The target was replication factor A protein 3 from Rhizopus.

Target sequence: MTDIPSGKLVLLRDLHKCRKGDTVRITGIWEVQEGFTGILSYEGIEVEVRMDYQADISLNGHLVQCIGEILEEPTFGILRINGRILRNVDMLDMELYEKVTDLVNKTLNQ

Starting antibody Fv, with heavy (HC) and light (LC) chains each numbered sequentially: VH: EVQLVQSGAEVKKPGESLNISCKASGYSFTDYFIAWVRQLPGKGLEWMGIIDPEDSETRYSPSFQGQVTISADKSISTAYLQWRSLKASDSAVYYCARRPPLHWGLDLWGRGTLVTVSS VL: QSVLTQPPSVSGAPGQRVTISCAGSSSSSVGRGSRYWYQQLPGTAPKLLIYGNDQRASGVPDRFSGSKSGTSASLAITGLQAEDEADYYCQSFDWSSNGQIVFGTGTKVTVL

The two are predicted to dock like this:
């Protein structure tokens, strides 16, 4: 239905392994900043997400999944994501999600 | 053992140059960033700047831009903090510290280098 | 310019709880940023205690805990011990100014 790629499933702690131009699916606690920007964080790992529009304020403080693109190479760990989709995923079991994500990525990479 | 080893204490006169070093061991030097932090006598911590050892890209605090030079030699896992001309107000302890990717905490610190600048 | 303000000193008796505040301005990204906490024992380098507001660094006892609400953050030390007498610094990251690290003003903890 959407033409947006589904994105590579990536845990925040592994995001430094991604390259400019990668479409990623990432999950963390969403915290609204200024402008069209928010911070997605989990267990102390933080990334900046910039939307083309004001994100739904009701997502603030919730577990959110973001599909977006890495538009710039990381600089000093300052990773910027051009966010396309934000989705509340409060019902997600993060411990299980992490295990499944690691298994899927291990299987796809052999 | 994971550590940052800093060069020893320095006693200098105003106008002299100085290069202090921070050698990393026990981890992959180019996978982490190196920050420099000043602590004036009896005062708090001040961030001076940061370097990516992989490509030597640097960023400075505005207060320190043009005052010092931060550099790294990845072939020997060493970062440097340099002055061309020291001032008495540069007397302080200087720390190097490691910053992992994707969070902003400094999770490994050198023991500090005491720099004393006096006539 | 953006500042993270801490009380100059706090004190407590052994076994008590002390808290250290770290306040930032609501008008700055430094104040909105996550908090990091450091312990500096006399004559030593700082040591990371807390990252990402509330995550304990490796080897840090669970009697140290961090929290953040809005632009104000807190480090709590429960079961205060003599070896906790030190200077404590909070830190933030300035997202709006190309990635600057900002330290708080520092707090001396005295164990009575």
């Amino acid at each position: 239905m959407t033409d947006i790629p589904s994105g590579k499933l990536v845990l925040l702690r592994d995001l430094h392994k991604c390259r400019k131009g990668d479409t990623v699916r990432i999950t963390g606690i969403w915290e609204v900043q200024e402008g069209f920007t928010g911070i997605l964080s989990y267990e102390g790992i933080e990334v900046e997400v910039r939307m083309d529009y004001q994100a739904d304020i009701s997502l603030n403080g919730h577990l959110v999944q973001c599909i977006g693109e890495i538009l710039e190479e990381p600089t000093f760990g300052i990773l910027r994501i051009n966010g396309r989709i934000l989705r509340n995923v409060d019902m997600l079991d993060m411990e299980l999600y992490e295990k499944v994500t690691d298994l899927v990525n291990k299987t796809l990479n052999q | 053992e994971v550590q940052l080893v800093q060069s020893g204490a320095e006693v200098k006169k105003p106008g002299e140059s100085l290069n202090i070093s921070c050698k990393a061991s026990g981890y992959s030097f180019t996978d982490y960033f190196i920050a420099w932090v000043r602590q004036l006598p009896g005062k708090g911590l001040e961030w001076m700047g940061i370097i990516d050892p992989e490509d030597s890209e640097t960023r400075y605090s505005p207060s320190f831009q043009g005052q010092v030079t931060i550099s790294a030699d990845k072939s020997i896992s060493t970062a440097y903090l340099q002055w061309r001309s020291l001032k008495a107000s540069d007397s302080a302890v200087y720390y190097c510290a490691r910053r992992p990717p994707l969070h902003w905490g400094l999770d490994l610190w050198g023991r500090g280098t005491l720099v004393t600048v006096s006539s | 310019q953006s500042v993270l303000t801490q009380p100059p000193s706090v004190s407590g008796a052994p076994g008590q709880r002390v808290t250290i505040s770290c306040a930032g301005s609501s008008s700055s990204s430094v104040g909105r940023g996550s908090r990091y906490w450091y312990q500096q024992l006399p004559g030593t380098a700082p040591k990371l205690l807390i990252y990402g507001n509330d995550q304990r660094a490796s080897g840090v006892p669970d009697r140290f805990s961090g929290s953040k609400s809005g632009t104000s953050a807190s480090l709590a030390i429960t079961g205060l011990q003599a070896e906790d007498e030190a200077d404590y610094y909070c830190q933030s990251f300035d997202w709006s100014s190309n990635g600057q690290i900002v330290f708080g003003t520092g707090t001396k903890v005295t164990v009575l």

All structures and effects described here came from computational prediction, and none was measured.

## Mutant 1: HC 33, 52 and 59

Binding was modelled for HC phenylalanine 33 to tyrosine, aspartate 52 to glutamate and arginine 59 to serine, which together neither helped nor hurt appreciably. All three positions, in CDR-H1 and CDR-H2, still packed against target Phe76. The tyrosine formed a hydrogen bond to the backbone of target Gly77, but HC Leu102 lost its backbone bond to target Glu46. The starting design remained the current lead.

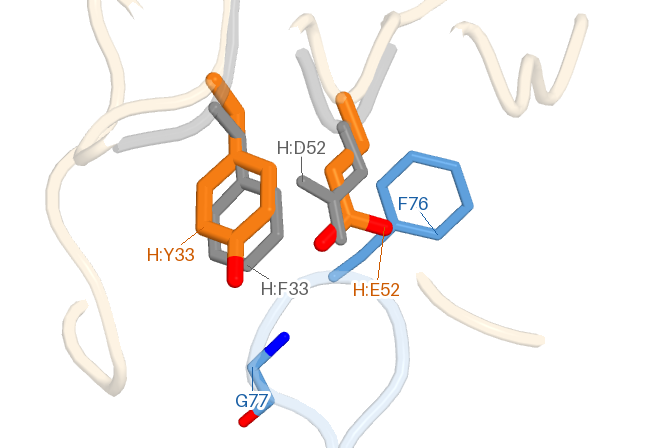
HC phenylalanine 33 to tyrosine and aspartate 52 to glutamate beside target Phe76 and Gly77, with old side chains gray, new ones orange and the target blue. Here and below, any dashes link polar atoms that lie close in one sampled model; the text counts only contacts that most of the models share.

## Mutant 2: HC 33 and 57, LC 99

In the presence of HC phenylalanine 33 to threonine, HC glutamate 57 to alanine and LC glycine 99 to phenylalanine, predicted binding appeared unaffected. Both smaller HC residues still reached target Phe76, although HC Thr33 no longer met target Gly77. LC Phe99, in CDR-L3, packed against target Ile78, which glycine had only grazed. Gain and loss may have cancelled, and the lead stood.

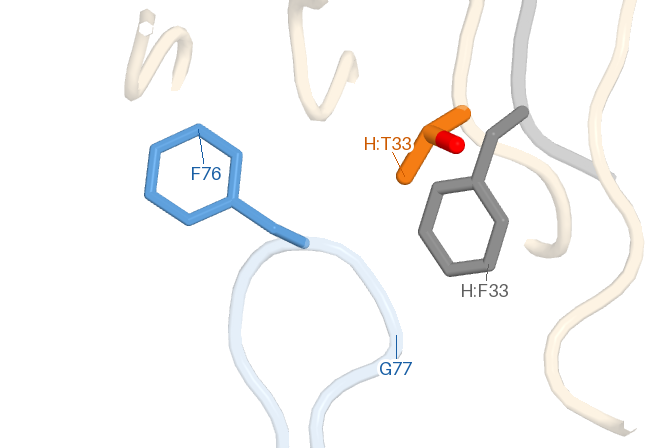
HC phenylalanine 33 to threonine, with target Phe76 and Gly77.

## Mutant 3: HC 99

Introducing HC arginine 99 to serine sharply lowered the predicted affinity. This CDR-H3 arginine had hydrogen-bonded to the backbone of target Phe76, and the mutant could not be placed reliably on the target. Serine was probably too short to make that bond. The substitution was discarded.

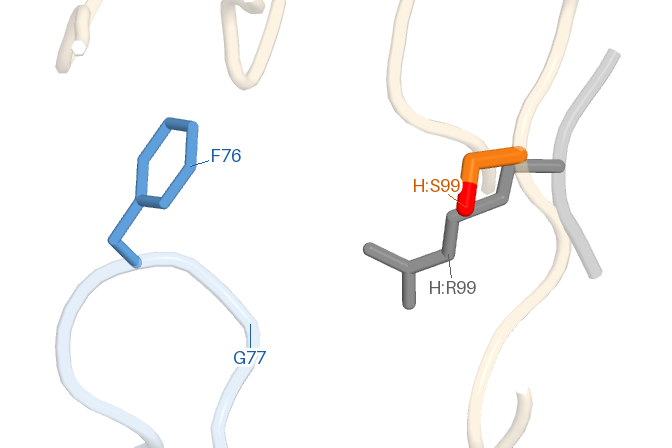
HC arginine 99 to serine, with target Phe76 and Gly77.

## Mutant 4: HC 50 and 99

For HC isoleucine 50 to leucine with arginine 99 to glutamate, the model indicated severely impaired binding. HC Ile50, in CDR-H2, had packed against target Phe76, but the mutant gave no dependable complex. A carboxylate cannot donate a hydrogen bond as arginine does, which made glutamate a plausible cause, though the leucine may have contributed. Neither was kept.

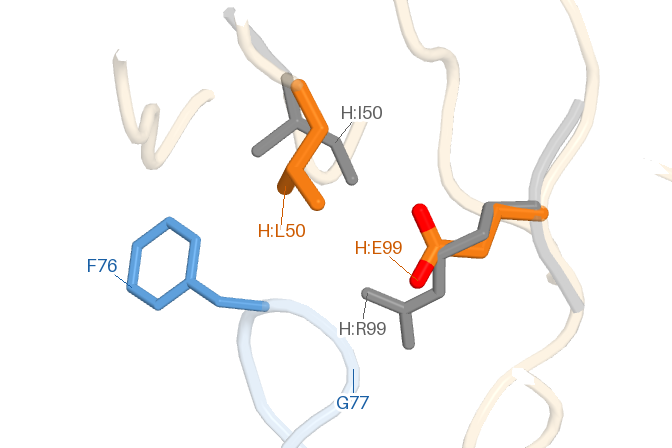
HC isoleucine 50 to leucine and arginine 99 to glutamate, with target Phe76 and Gly77.

## Mutant 5: HC 99 and 102, LC 98

With HC arginine 99 to isoleucine, HC leucine 102 to valine and LC asparagine 98 to glutamate, the binder was predicted to hold the target less firmly. HC Leu102 had packed against target Leu15, His16, Ile45 and Leu79, while LC Asn98 had only brushed target Ile78. Isoleucine offered no side-chain donor at HC 99, but the mutant's placement was too uncertain to assign a cause. The lead was unchanged.

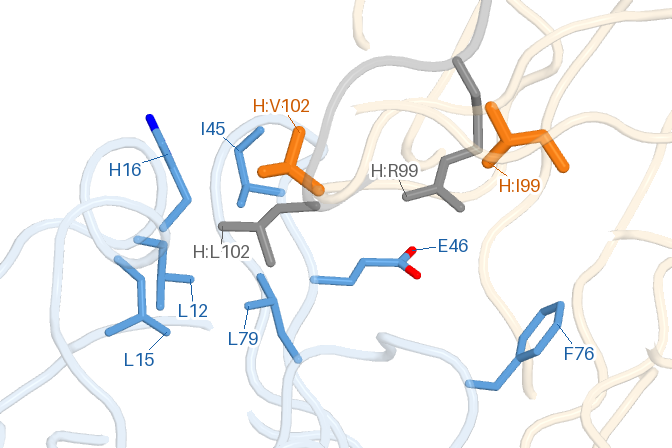
HC leucine 102 to valine and arginine 99 to isoleucine, with target residues including Leu15, His16, Ile45, Phe76 and Leu79.

## Mutant 6: HC 101 and 102

Against the current lead, HC proline 101 to leucine with leucine 102 to asparagine likely won on predicted binding. Proline had scarcely reached target His16, whereas HC Leu101 packed against it, and HC Trp104 gained contact with target Gly77. HC Asn102 kept only target Ile45 from its predecessor's broad contacts, so contacts alone did not explain the gain. Removing proline may have let CDR-H3 settle differently. The pair was carried forward as the current lead.

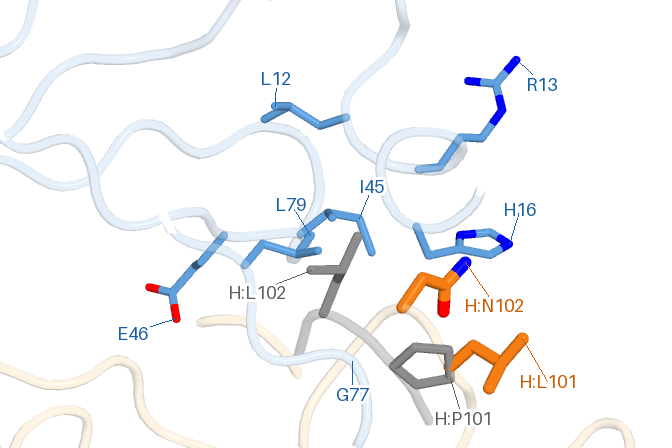
HC leucine 102 to asparagine and proline 101 to leucine, with target residues including Arg13, His16, Ile45 and Leu79.

## Mutant 7: HC 104, LC 32 and 51

Binding was modelled for HC tryptophan 104 to serine, LC arginine 32 to histidine and LC tyrosine 51 to glutamine, which together hurt it badly. In the lead, HC Trp104 hydrogen-bonded to target Glu46 and touched target Gly77. LC Arg32, in CDR-L1, bonded to target Gln33 and formed a salt bridge with target Glu34, while framework LC Tyr51 rested on target Gly44. No credible complex emerged, perhaps because aromatic surface and positive charge were lost at once. All three were dropped.

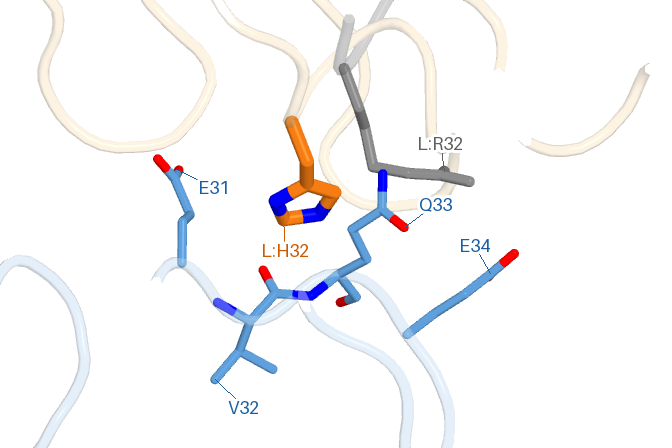
LC arginine 32 to histidine, with target Glu31, Val32, Gln33 and Glu34.

## Mutant 8: HC 59 and 99

In the presence of HC arginine 59 to glutamate and arginine 99 to tyrosine, predicted binding appeared greatly diminished. Both arginines had engaged target Phe76, and the mutant found no convincing position. A rigid tyrosine may have been unable to reproduce the bond from HC 99, and losing two positive charges probably suited this acidic target poorly. The lead was retained.

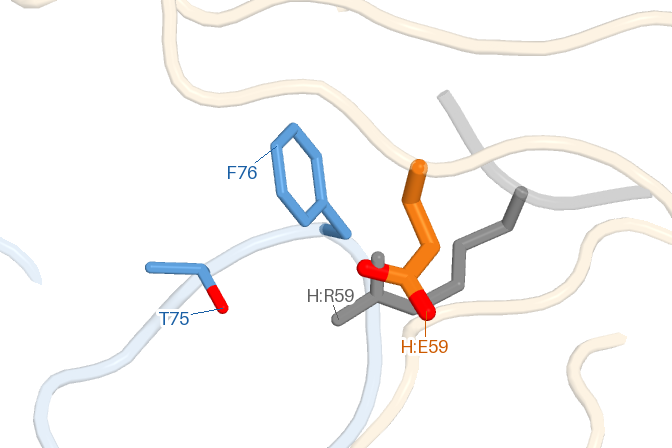
HC arginine 59 to glutamate, with target Thr75 and Phe76.

## Mutant 9: HC 52, LC 34

Introducing HC aspartate 52 to tryptophan and LC serine 34 to proline greatly lowered the expected affinity. The binder shifted, and the bulky tryptophan made little contact with target Phe76. Proline, which has neither a hydroxyl nor a backbone NH, lost the CDR-L1 serine's hydrogen bond to target Glu46. New salt bridges, from LC Arg35 to target Glu31 and Glu46 and from LC Lys68 to target Glu31, evidently did not compensate. The mutant was set aside.

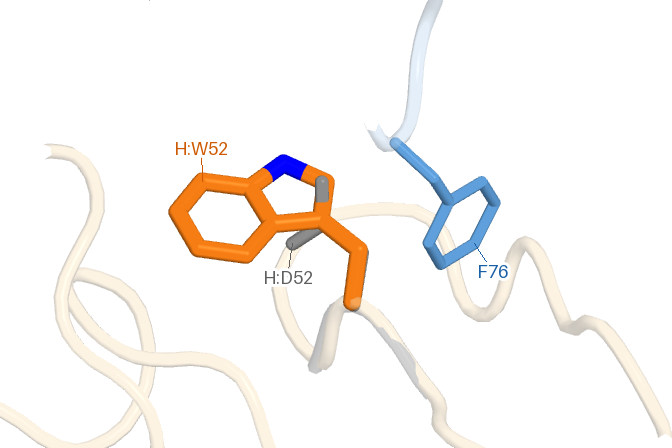
HC aspartate 52 to tryptophan beside target Phe76, with the old binder superimposed on the new pose.

## Mutant 10: HC 103, LC 34 and 95

For HC histidine 103 to aspartate, LC serine 34 to aspartate and LC tryptophan 95 to phenylalanine, the model indicated strongly impaired binding. LC Trp95, in CDR-L3, had spanned target Ile39, Glu46, Val47, Glu48 and Ile78, while HC His103 lay at the edge of target Gly44 and Ile45. A smaller ring and added negative charge near target Glu46 were both plausible causes, but no reliable complex was available to inspect. None of the substitutions was kept.

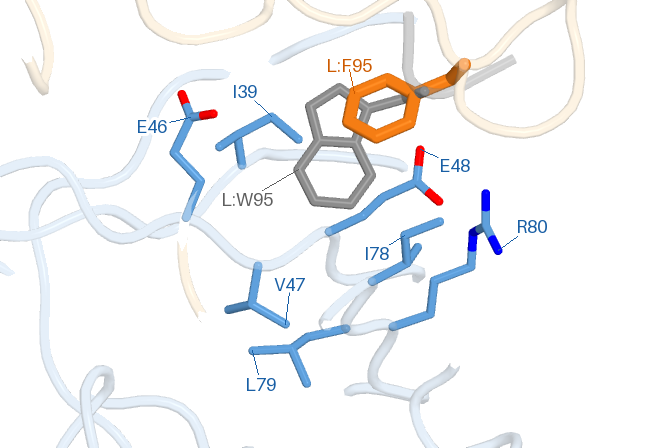
LC tryptophan 95 to phenylalanine, overlaid on the earlier design's pose, with target residues including Ile39, Glu46, Glu48 and Ile78.

## Mutant 11: HC 99

With HC arginine 99 to glutamine, the binder was predicted to hold the target more firmly. Glutamine preserved the hydrogen bond to the backbone of target Phe76. HC Trp104 gained packing on target Glu46, while LC Trp95 lost it on target Ile78. Considered alongside serine, glutamate, isoleucine and tyrosine, this suggested that the position needed a flexible donor of sufficient reach and could do without the charge. The mutant became the current lead.

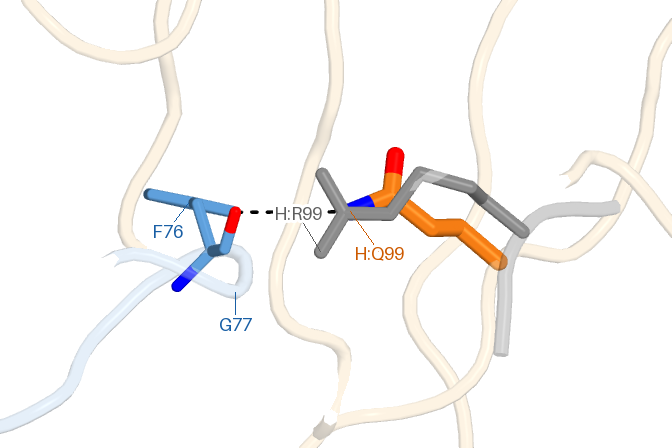
HC arginine 99 to glutamine, with target Phe76 and Gly77.

## Mutant 12: LC 34 and 55

Against the current lead, LC serine 34 to aspartate with glutamine 55 to lysine likely lost heavily on predicted binding. The aspartate made a backbone hydrogen bond to target Glu46 but brought its own negative charge close to that carboxylate. The lysine, in CDR-L2, packed against target Glu43 as glutamine had, without forming a salt bridge. The pair was discarded.

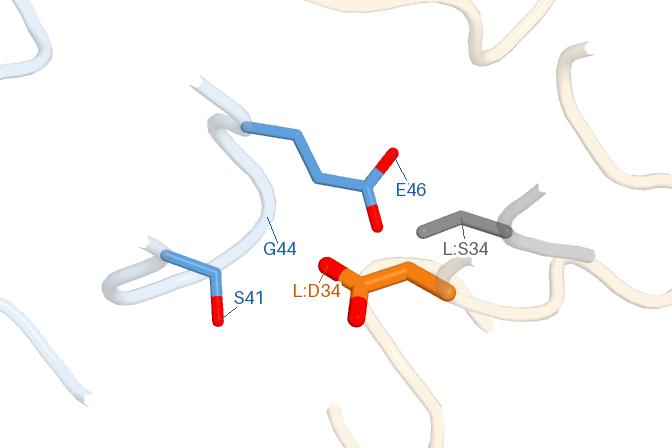
LC serine 34 to aspartate, with target Ser41, Gly44 and Glu46.

## Mutant 13: HC 57, LC 34

Binding was modelled for HC glutamate 57 to alanine and LC serine 34 to aspartate, which together hurt it considerably. The alanine all but lost contact with target Phe76, and the aspartate again crowded target Glu46. Since the alanine had been tolerated in mutant 2, charge repulsion seemed the likelier cause. The lead stood.

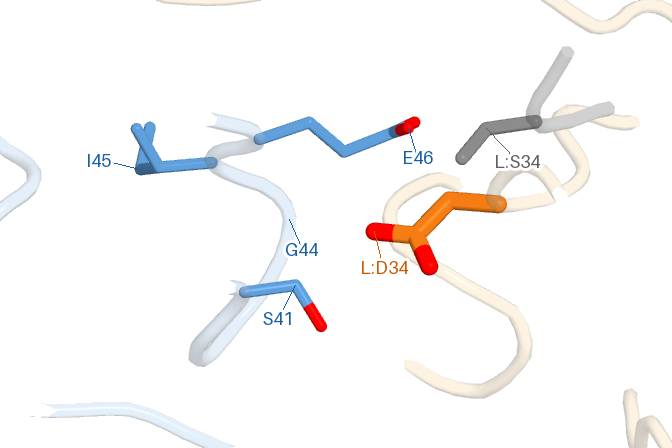
LC serine 34 to aspartate, with target Ser41, Gly44, Ile45 and Glu46.

## Mutant 14: LC 34

In the presence of LC serine 34 to threonine, predicted binding appeared essentially unaffected. Threonine retained a hydroxyl and the hydrogen bond to target Glu46, adding a backbone bond and packing against target Gly44 and Glu46. Elsewhere, LC Trp95 regained target Ile78 and HC His103 lost target Ile45. Either small hydroxyl residue seemed to serve, and the lead kept serine.

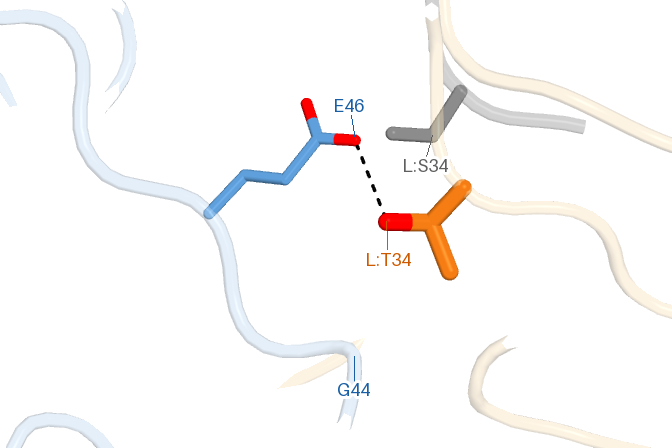
LC serine 34 to threonine, with target Gly44 and Glu46.

## Mutant 15: LC 34

Introducing LC serine 34 to aspartate alone steeply lowered the predicted affinity. Despite a backbone bond and packing against target Glu46, the aspartate put a like charge where serine had offered a hydrogen bond. Repulsion was the probable explanation, and this substitution could by itself have accounted for the losses in mutants 10, 12 and 13. It was not kept.

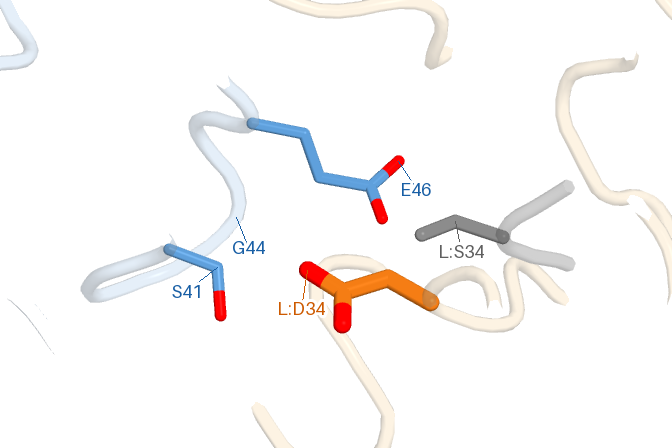
LC serine 34 to aspartate as a single substitution, with target Ser41, Gly44 and Glu46.

## Mutant 16: HC 104, LC 99 and 101

For HC tryptophan 104 to phenylalanine, LC glycine 99 to alanine and LC isoleucine 101 to tryptophan, the model indicated improved binding. HC Phe104 kept target Glu46 and Gly77 and also reached target Ile78. LC Trp101, in CDR-L3, packed against target Phe76 where isoleucine had made no lasting contact, while LC Ala99 stayed clear of the target. Framework LC Lys68 gained a salt bridge to target Glu31. Fuller aromatic packing around the target loop may have helped, though no substitution was isolated. All three entered the current lead.

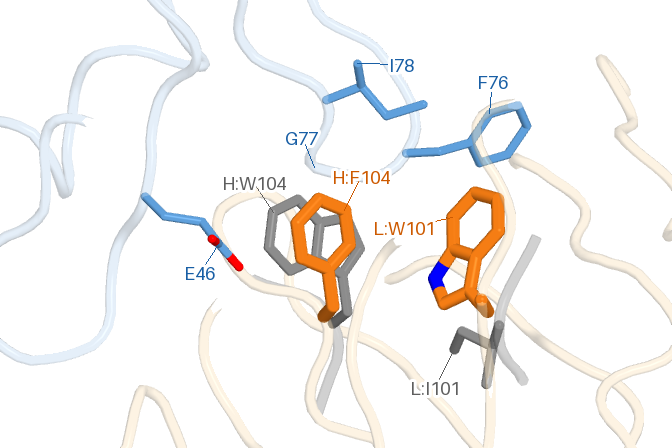
HC tryptophan 104 to phenylalanine and LC isoleucine 101 to tryptophan, with target Glu46, Phe76, Gly77 and Ile78.

## Mutant 17: HC 101 and 103, LC 29

With HC leucine 101 to phenylalanine, HC histidine 103 to arginine and LC serine 29 to arginine, the binder was predicted to hold the target about as firmly. HC Phe101 met target His16 as leucine had, and HC Arg103 added a hydrogen bond to the backbone of target Glu43. LC Arg29 formed a salt bridge with target Glu34, but LC Arg32 lost its own, and LC Gln55 left target Glu43. Contacts seemed to have been traded, and the lead was unchanged.

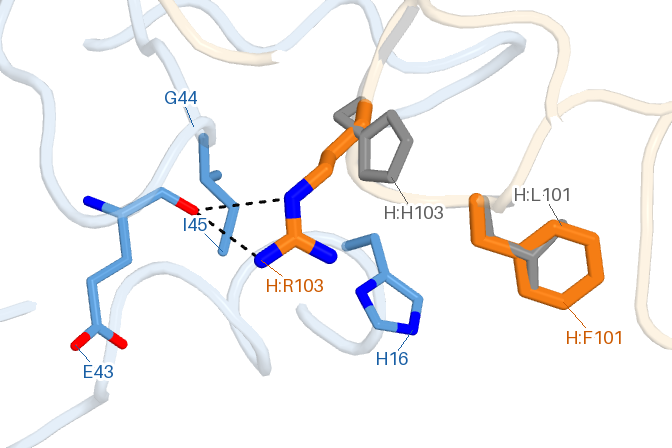
HC histidine 103 to arginine and leucine 101 to phenylalanine, with target His16, Glu43, Gly44 and Ile45.

## The final design

Mutant 16 was the best overall, with a confidently modelled interface and far better predicted binding than the starting design. It carried HC Gln99, Leu101, Asn102 and Phe104, together with LC Ala99 and Trp101.

Final sequence: VH: EVQLVQSGAEVKKPGESLNISCKASGYSFTDYFIAWVRQLPGKGLEWMGIIDPEDSETRYSPSFQGQVTISADKSISTAYLQWRSLKASDSAVYYCARQPLNHFGLDLWGRGTLVTVSS VL: QSVLTQPPSVSGAPGQRVTISCAGSSSSSVGRGSRYWYQQLPGTAPKLLIYGNDQRASGVPDRFSGSKSGTSASLAITGLQAEDEADYYCQSFDWSSNAQWVFGTGTKVTVL

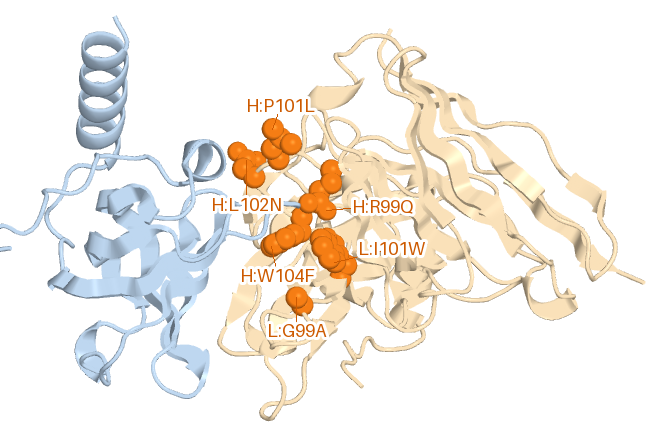
The final complex, with the target pale blue, the binder pale orange and side chains that differ from the start as orange spheres.

The predictions favored enclosing the target loop from Phe76 to Ile78 with aromatic residues at HC 104 and LC 101, alongside LC Trp95, which also spanned the neighboring target strands. HC 99 needed a flexible hydrogen-bond donor for the backbone of target Phe76, and glutamine did best. HC 33, 52, 57 and 59 tolerated some variation around that ring. Near target His16 and Ile45, the favored combination was a hydrophobic residue at HC 101 with asparagine at HC 102.

Along the target's acidic strands, the predictions favored serine or threonine at LC 34, facing Glu46, and retained basic residues opposite Glu31 and Glu34, although adding more arginines brought no net gain. The clearest things to avoid were aspartate at LC 34 and serine at HC 99. Proline at LC 34, tryptophan at HC 52, serine at HC 104, and glutamate, isoleucine or tyrosine at HC 99 were also suspect, but had been tested only in combinations.